# Substitutions in a nanobody against an anti-anti-sigma factor

The surface this nanobody covers is a patch of helix and loop where arginines lie among hydrophobic side chains. It belongs to an anti-anti-sigma regulatory factor from Labedaea rhizosphaerae. None of these nanobodies has been made or assayed, so every structure and binding effect is a prediction.

Target sequence: MIRPAWDAGTPAVRVSRHRSDMTVVTVTGALDQPTVRALERVLRQDRTPRLIVDLSAVPELTPAAAGTISRAHARARAEQRRFSVVVPQRAAAKVLAATHAGPQLMRFLTLSDAMRETPPVLLR

Starting nanobody: QVQLVESGGGLVQAGGSLRLSCAASGRTYSIYAIGWFRQAPGKEREFVAAIDGVDDSTYYADSVKGRFTISRDNAKNTVYLQMNSLKPEDTAVYYCAADTAGGDPTDIKDYDYWGQGTQVTVSS

The two are predicted to dock like this:
């Protein structure tokens, strides 16, 4: 997979499919209201068994964006799908850790670890 | 979620050296920092050294700079504290700690998982 170069200060939401069962949603820059809405739409529409939100290029996470992540986590759990985030920046990690879902949210420092280590949700 | 086990403590003469180890297990893929703290009898627990989980940047208390070196193994599950030129003032219980929420690596309040400690005694 080849990702386009990011322009400074231009946030974007990009979707990459990896194998038939894994989706990586990549976000960069500051999450303004239109970008958060685009992120919500993408996360609601995804049906793959493994969903990873890559926030490596997001320096800060707004409460609205954190809410979107929390809702996607809750949906994935209800559907027995795997959900994780890549969040190396400390400021964004602190915002996610403070949410109700924070302790249960699978967080990784790198995309390669997330792609390798996202465990399946096993039978109940 | 994270278990930390310290080892390598003991009795050593002033001017000597010890190497402490901290073995991390569990959900280690979300550790933003591993730090060493120490508590001498009758004193508060204080910061000694830390290593960043993303880029391996190191941090030291002024009292140990130049004498102590923090490092991590290639698998990133074991962190070491090399203590050289030890002084009686270094006598303390040494604790390994992990920050899984992305706090300040030098701030004791930002560490959420702690080991049981290992005693270091430096005799004259």
């Amino acid at each position: 997979m080849i990702r386009p170069a990011w322009d400074a200060g231009t946030p974007a939401v990009r979707v990459s499919r990896h194998r038939s069962d894994m989706t990586v949603v990549t976000v960069t820059g500051a999450l303004d209201q239109p970008t958060v809405r685009a992120l919500e739409r993408v996360l609601r529409q995804d049906r793959t068994p493994r969903l990873i939100v890559d926030l490596s290029a997001v320096p800060e996470l707004t409460p609205a964006a954190a809410g979107t992540i929390s809702r996607a986590h809750a949906r994935a759990r209800a559907e027995q799908r795997r959900f994780s985030v890549v969040v190396p920046q400390r400021a964004a990690a602190k915002v996610l850790a403070a949410t109700h879902a924070g302790p249960q949210l699978m967080r990784f420092l790198t995309l390669s670890d997330a792609m390798r280590e996202t465990p399946p949700v096993l039978l109940r | 979620q994270v278990q930390l086990v310290e080892s390598g403590g003991g009795l050593v003469q002033a001017g000597g050296s010890l190497r402490l180890s901290c073995a991390a297990s569990g959900r280690t893929y979300s550790i933003y920092a591993i730090g060493w703290f120490r508590q001498a009898p009758g004193k508060e627990r204080e910061f000694v050294a830390a290593i960043d989980g993303v880029d391996d940047s190191t941090y030291y208390a002024d009292s140990v700079k130049g004498r102590f070196t923090i490092s991590r193994d290639n698998a990133k599950n074991t962190v070491y504290l090399q203590m050289n030129s030890l002084k009686p003032e270094d006598t303390a219980v040494y604790y390994c700690a992990a920050d899984t929420a992305g706090g300040d690596p030098t701030d004791i309040k930002d560490y959420d998982y702690w080991g049981q400690g290992t005693q270091v005694t430096v005799s004259s």

Numbering is sequential along each chain, with no antibody scheme. Every substitution is in the nanobody, and each variant is compared with the reference, the best design so far.

## Y29S and D99E

What happens when Y29 in CDR1, which rests against target M106 and F108, becomes serine, and D99 in CDR3, which forms a salt bridge with target R90, becomes glutamate?

The variant comes out behind in the prediction, with no reliable pose. Losing the aromatic ring may be costly, but the two substitutions cannot be judged separately here.

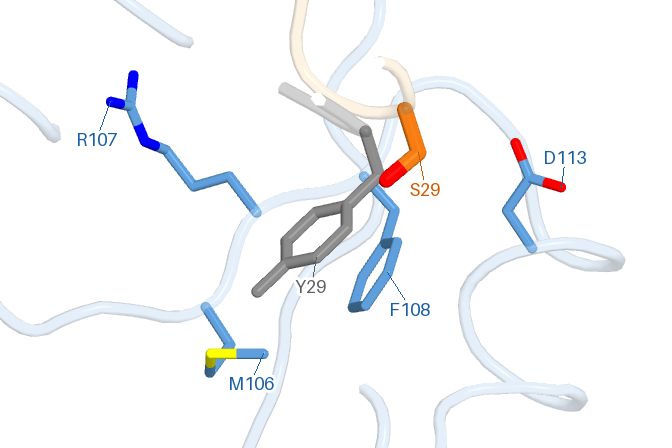
Y29S near target M106, R107, F108 and D113, with the old side chain gray, the new one orange and target residues blue. Dashes in these pictures mark polar contacts in a single prediction; the discussion ignores those that don't recur across predictions.

## S30D and D99E

What if D99E is paired instead with an aspartate at CDR1 position 30, where serine lies against target R107?

This pair is expected to help, and it becomes the reference. D30 adds a salt bridge to R107, E99 keeps the one to R90, and nanobody R27 now contacts target M106. The new charge pairing is a plausible cause, though it is not isolated. Since E99 is tolerated here, Y29S looks the likelier source of the previous loss.

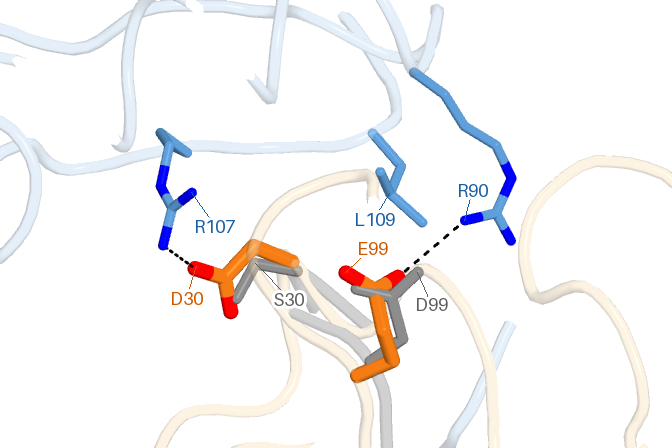
S30D and D99E with target R90, R107 and L109.

## D52E and G53R

In CDR2, D52 pairs with target R90 and G53 grazes target L109. How do larger side chains fare?

The variant is predicted to bind much more weakly, and its placement is uncertain. Glutamate may overreach, or the new arginine may crowd the site and repel R90.

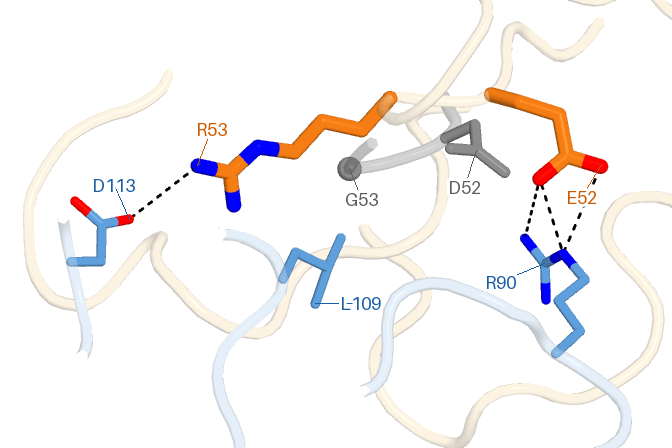
D52E and G53R with target R90, L109 and D113.

## T28Y

T28 in CDR1 has no lasting contact with the target. What does a tyrosine do there?

It is expected to hurt considerably. Y28 only brushes target V121 and L122, while nanobody R27 loses its contact with M106. The ring may disturb the loop, but these small changes hardly explain so large a loss.

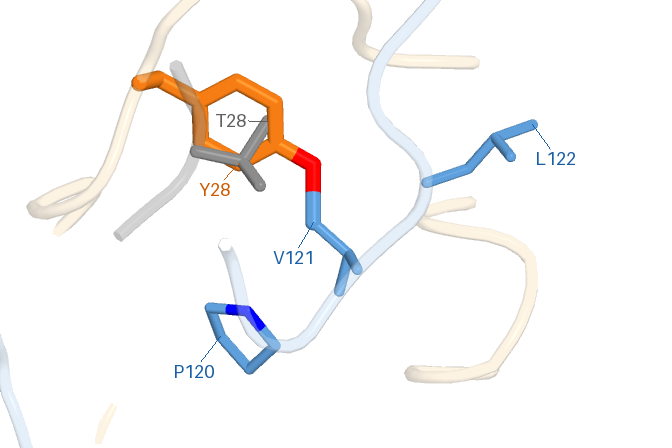
T28Y with target P120, V121 and L122.

## Y32K

Y32 in CDR1 sits against target P88, R90, A93 and L109. It hydrogen-bonds to the backbone of V87, and its own backbone bonds to R90. Can lysine take its place?

The prediction puts this variant far behind, without a dependable pose. Lysine lacks the broad ring and hydroxyl that seem to fit this spot, and it brings positive charge near R90.

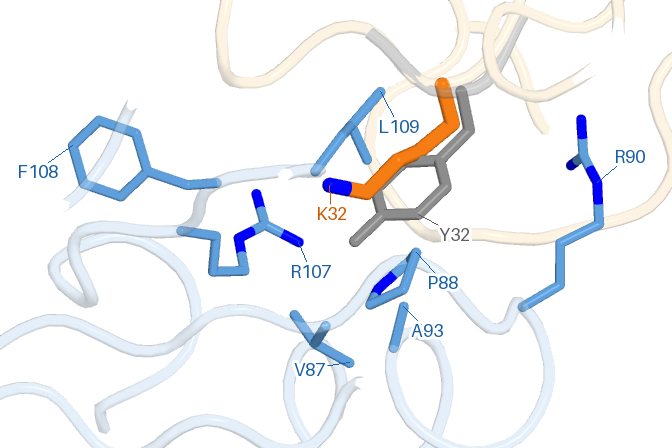
Y32K laid onto the earlier design's pose, with target V87, P88, R90, A93, R107 and L109.

## A33P and G102K

A33 in CDR1 lightly contacts target R90, and G102 in CDR3 skims target R90, A93 and K94. What do proline and lysine bring?

Predicted binding weakens sharply, and no clear arrangement emerges. Proline could distort CDR1, or lysine could be repelled by the basic helix.

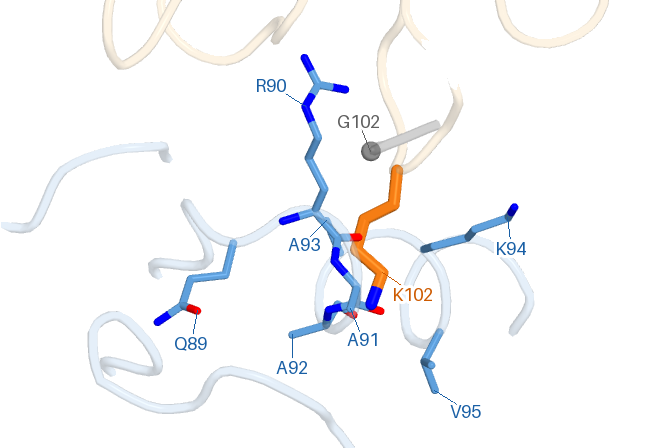
G102K laid onto the earlier design's pose, with target R90, A93, K94 and their neighbors.

## R27I and D52G

What follows from replacing R27, the CDR1 residue against target M106, with isoleucine, and D52, a charge partner of target R90, with glycine?

Together they are expected to hurt badly, leaving the pose unresolved. Glycine cannot form the salt bridge, which is a likely cost, although isoleucine may contribute.

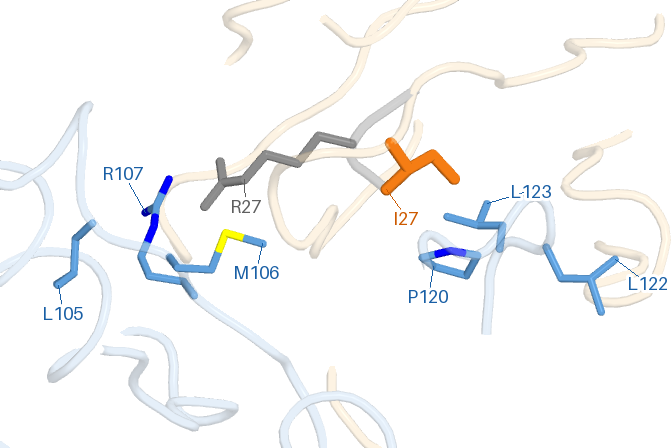
R27I laid onto the earlier design's pose, with target M106, R107 and nearby residues.

## D30T

D30 leans on target R107 and pairs with its charge. How does threonine compare?

It comes out far behind in the prediction, with no trustworthy pose. Losing the acid probably matters. Yet the starting design had a defined pose with neutral serine here, so threonine's branched shape may also fit poorly.

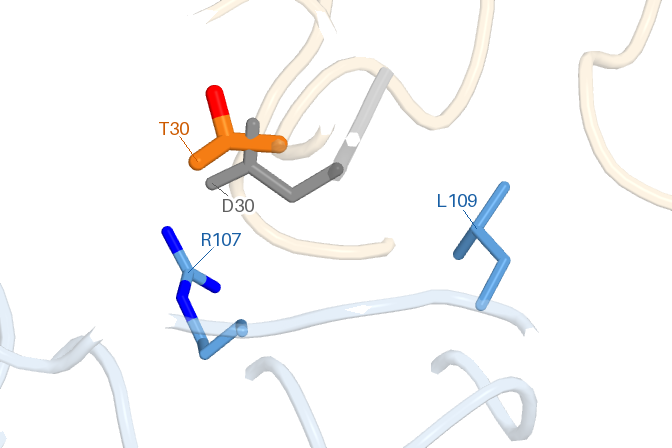
D30T with target R107 and L109.

## A33S and I34L

In CDR1, A33 only grazes target R90, and I34 makes no regular target contact. What do serine and leucine change?

The variant is predicted to bind more tightly, and both substitutions join the reference. S33 hydrogen-bonds to R90, while L34 still has no stable target contact. A small hydroxyl suits the arginine and may explain the gain, though leucine could act indirectly.

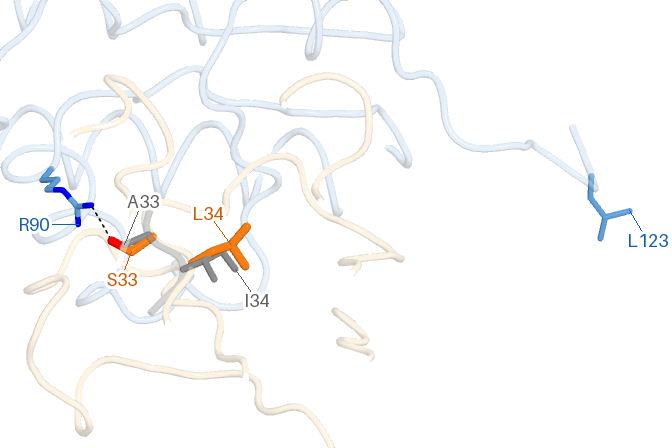
A33S and I34L with target R90 and L123.

## Y29H and G103T

In this reference, Y29 lies against target F108, D113 and E117, hydrogen-bonds to E117, and bonds backbone to backbone with L109. The backbone of G103 in CDR3 bonds to target R90. Do histidine and threonine suit these places?

The pair is expected to hurt greatly, and the model cannot place it with confidence. Histidine may fall short of E117, or threonine may restrict a backbone shape that glycine allows.

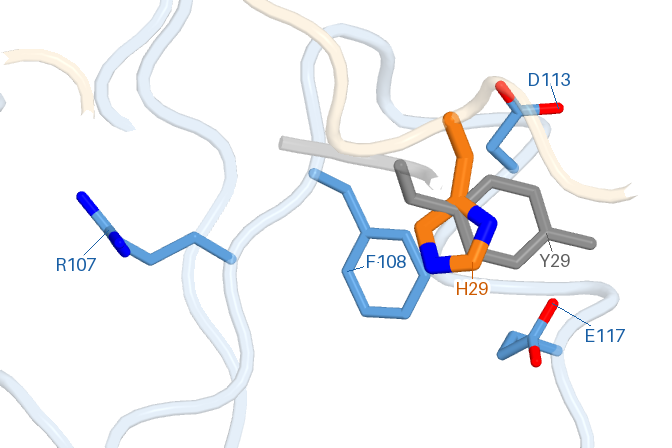
Y29H with target R107, F108, D113 and E117.

## Y29Q and D30S

What if Y29, beside target F108, becomes glutamine while D30, paired with target R107, returns to serine?

Much weaker binding is predicted, and the pose is in doubt. Both the ring and the acid are gone. Serine was workable in the starting design, which points toward Y29Q without proving it.

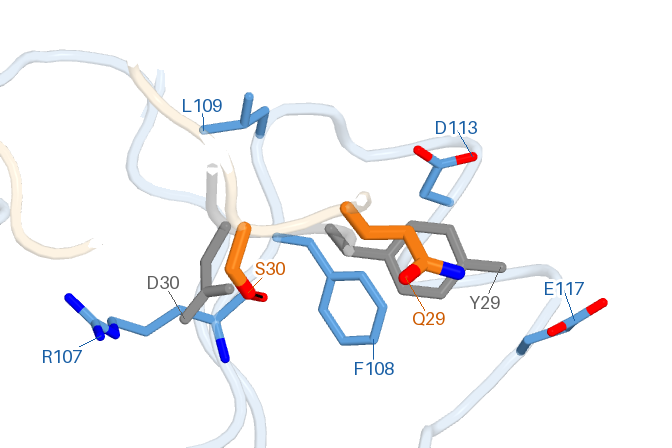
Y29Q and D30S with target R107, F108, L109, D113 and E117.

## R27G and P105G

R27 contacts target M106, and P105 in CDR3 rests on target R90. What does glycine do at both positions?

This variant falls far behind in the prediction and has no settled pose. Removing both side chains probably costs packing and loosens the loops.

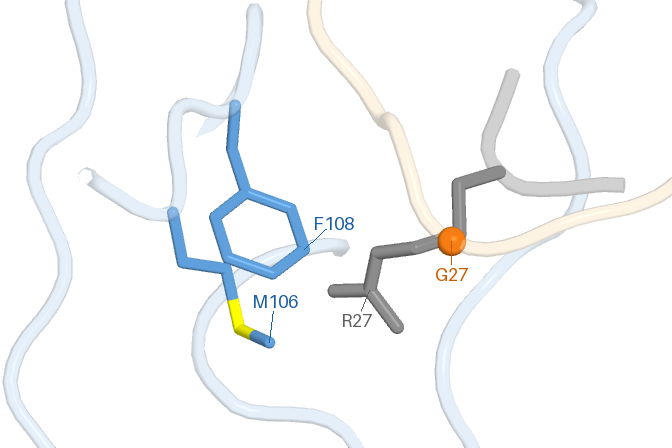
R27G with target M106 and F108.

## R27N and P105D

How do asparagine and aspartate fare in those same places, beside target M106 and R90 respectively?

They are expected to hurt severely, with no convincing placement. Simply putting an acid near R90 is evidently not enough. Proline's ring may matter more, but position 27 changes in both variants that remove it.

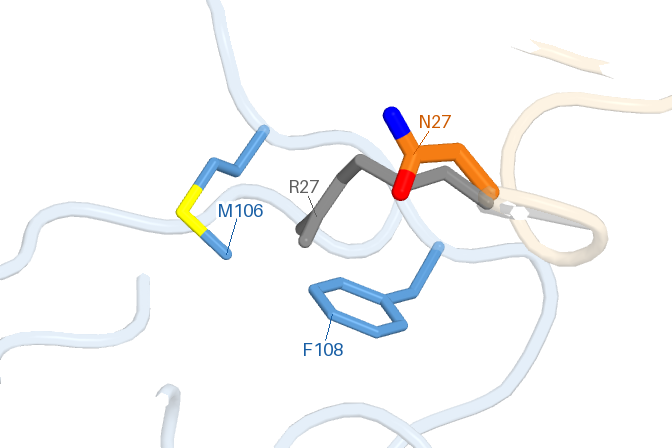
R27N laid onto the earlier design's pose, with target M106 and F108.

## Y32M and G102H

Y32 nestles among target P88, R90, A93 and L109 and bonds to V87, while G102 skims the target helix around K94. What comes of methionine and histidine?

The computed binding is far weaker, and the pose is unreliable. Methionine is hydrophobic but cannot replace the hydroxyl's hydrogen bond, and histidine may crowd the helix.

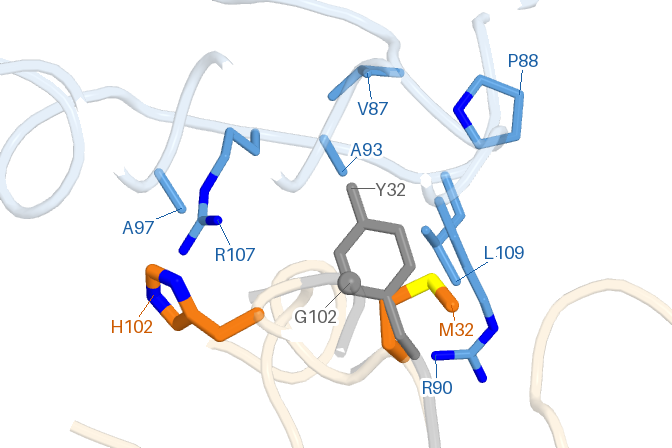
Y32M and G102H laid onto the earlier design's pose, with target V87, P88, R90, A93, A97, R107 and L109.

## R27Y

R27 lies against target M106. What is the effect of tyrosine there?

The variant is predicted to bind much more tightly and becomes the reference. Y27 hydrogen-bonds to the backbone of target R107. That bond probably helps, as may removing a positive charge near R107. Arginine is therefore not required here, although the earlier paired substitutions leave the merit of isoleucine, glycine and asparagine unknown.

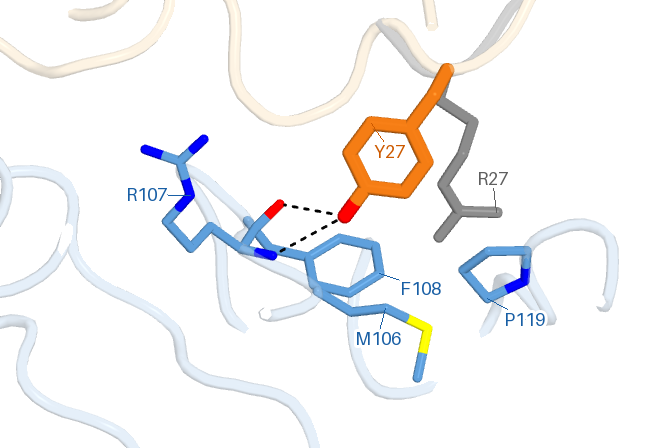
R27Y with target M106, R107, F108 and P119.

## What the target wants from a binder

The best design carries R27Y, S30D, A33S, I34L and D99E. It comes out far ahead of the start in the prediction, with a confidently modelled interface.

Final nanobody: QVQLVESGGGLVQAGGSLRLSCAASGYTYDIYSLGWFRQAPGKEREFVAAIDGVDDSTYYADSVKGRFTISRDNAKNTVYLQMNSLKPEDTAVYYCAAETAGGDPTDIKDYDYWGQGTQVTVSS

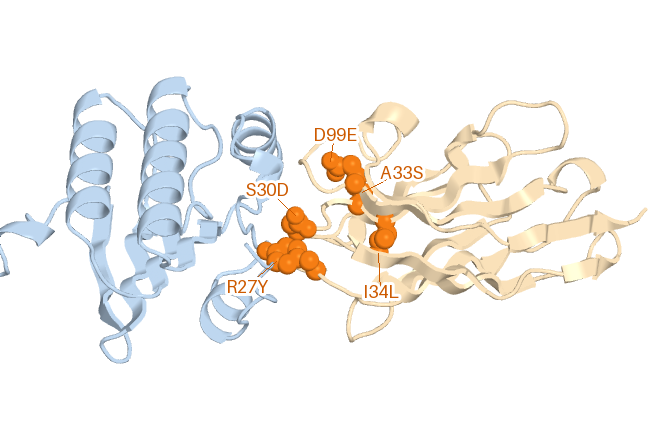
The whole final complex, with the target pale blue, the nanobody pale orange and side chains that differ from the start as orange spheres.

The predictions favor surrounding the target's arginines with acids and hydrogen-bond partners. Target R90 meets nanobody D52 and E99, the hydroxyl of S33, the backbones of Y32 and G103, and the ring of P105. Target R107 pairs with nanobody D30 and hydrogen-bonds to Y27 and the backbone of T100.

They also favor tyrosine at nanobody positions 27, 29 and 32, with the latter two combining packing and hydrogen bonding. Nanobody V54 adds hydrophobic contact with target P88 and L109.

The clearest things to avoid are tyrosine at 28, threonine at 30 and lysine at 32, each predicted to hurt on its own. On the weaker evidence of paired substitutions, the predictions also discourage replacing Y29, D52 or P105, putting proline at 33, or enlarging the glycines at 53, 102 and 103.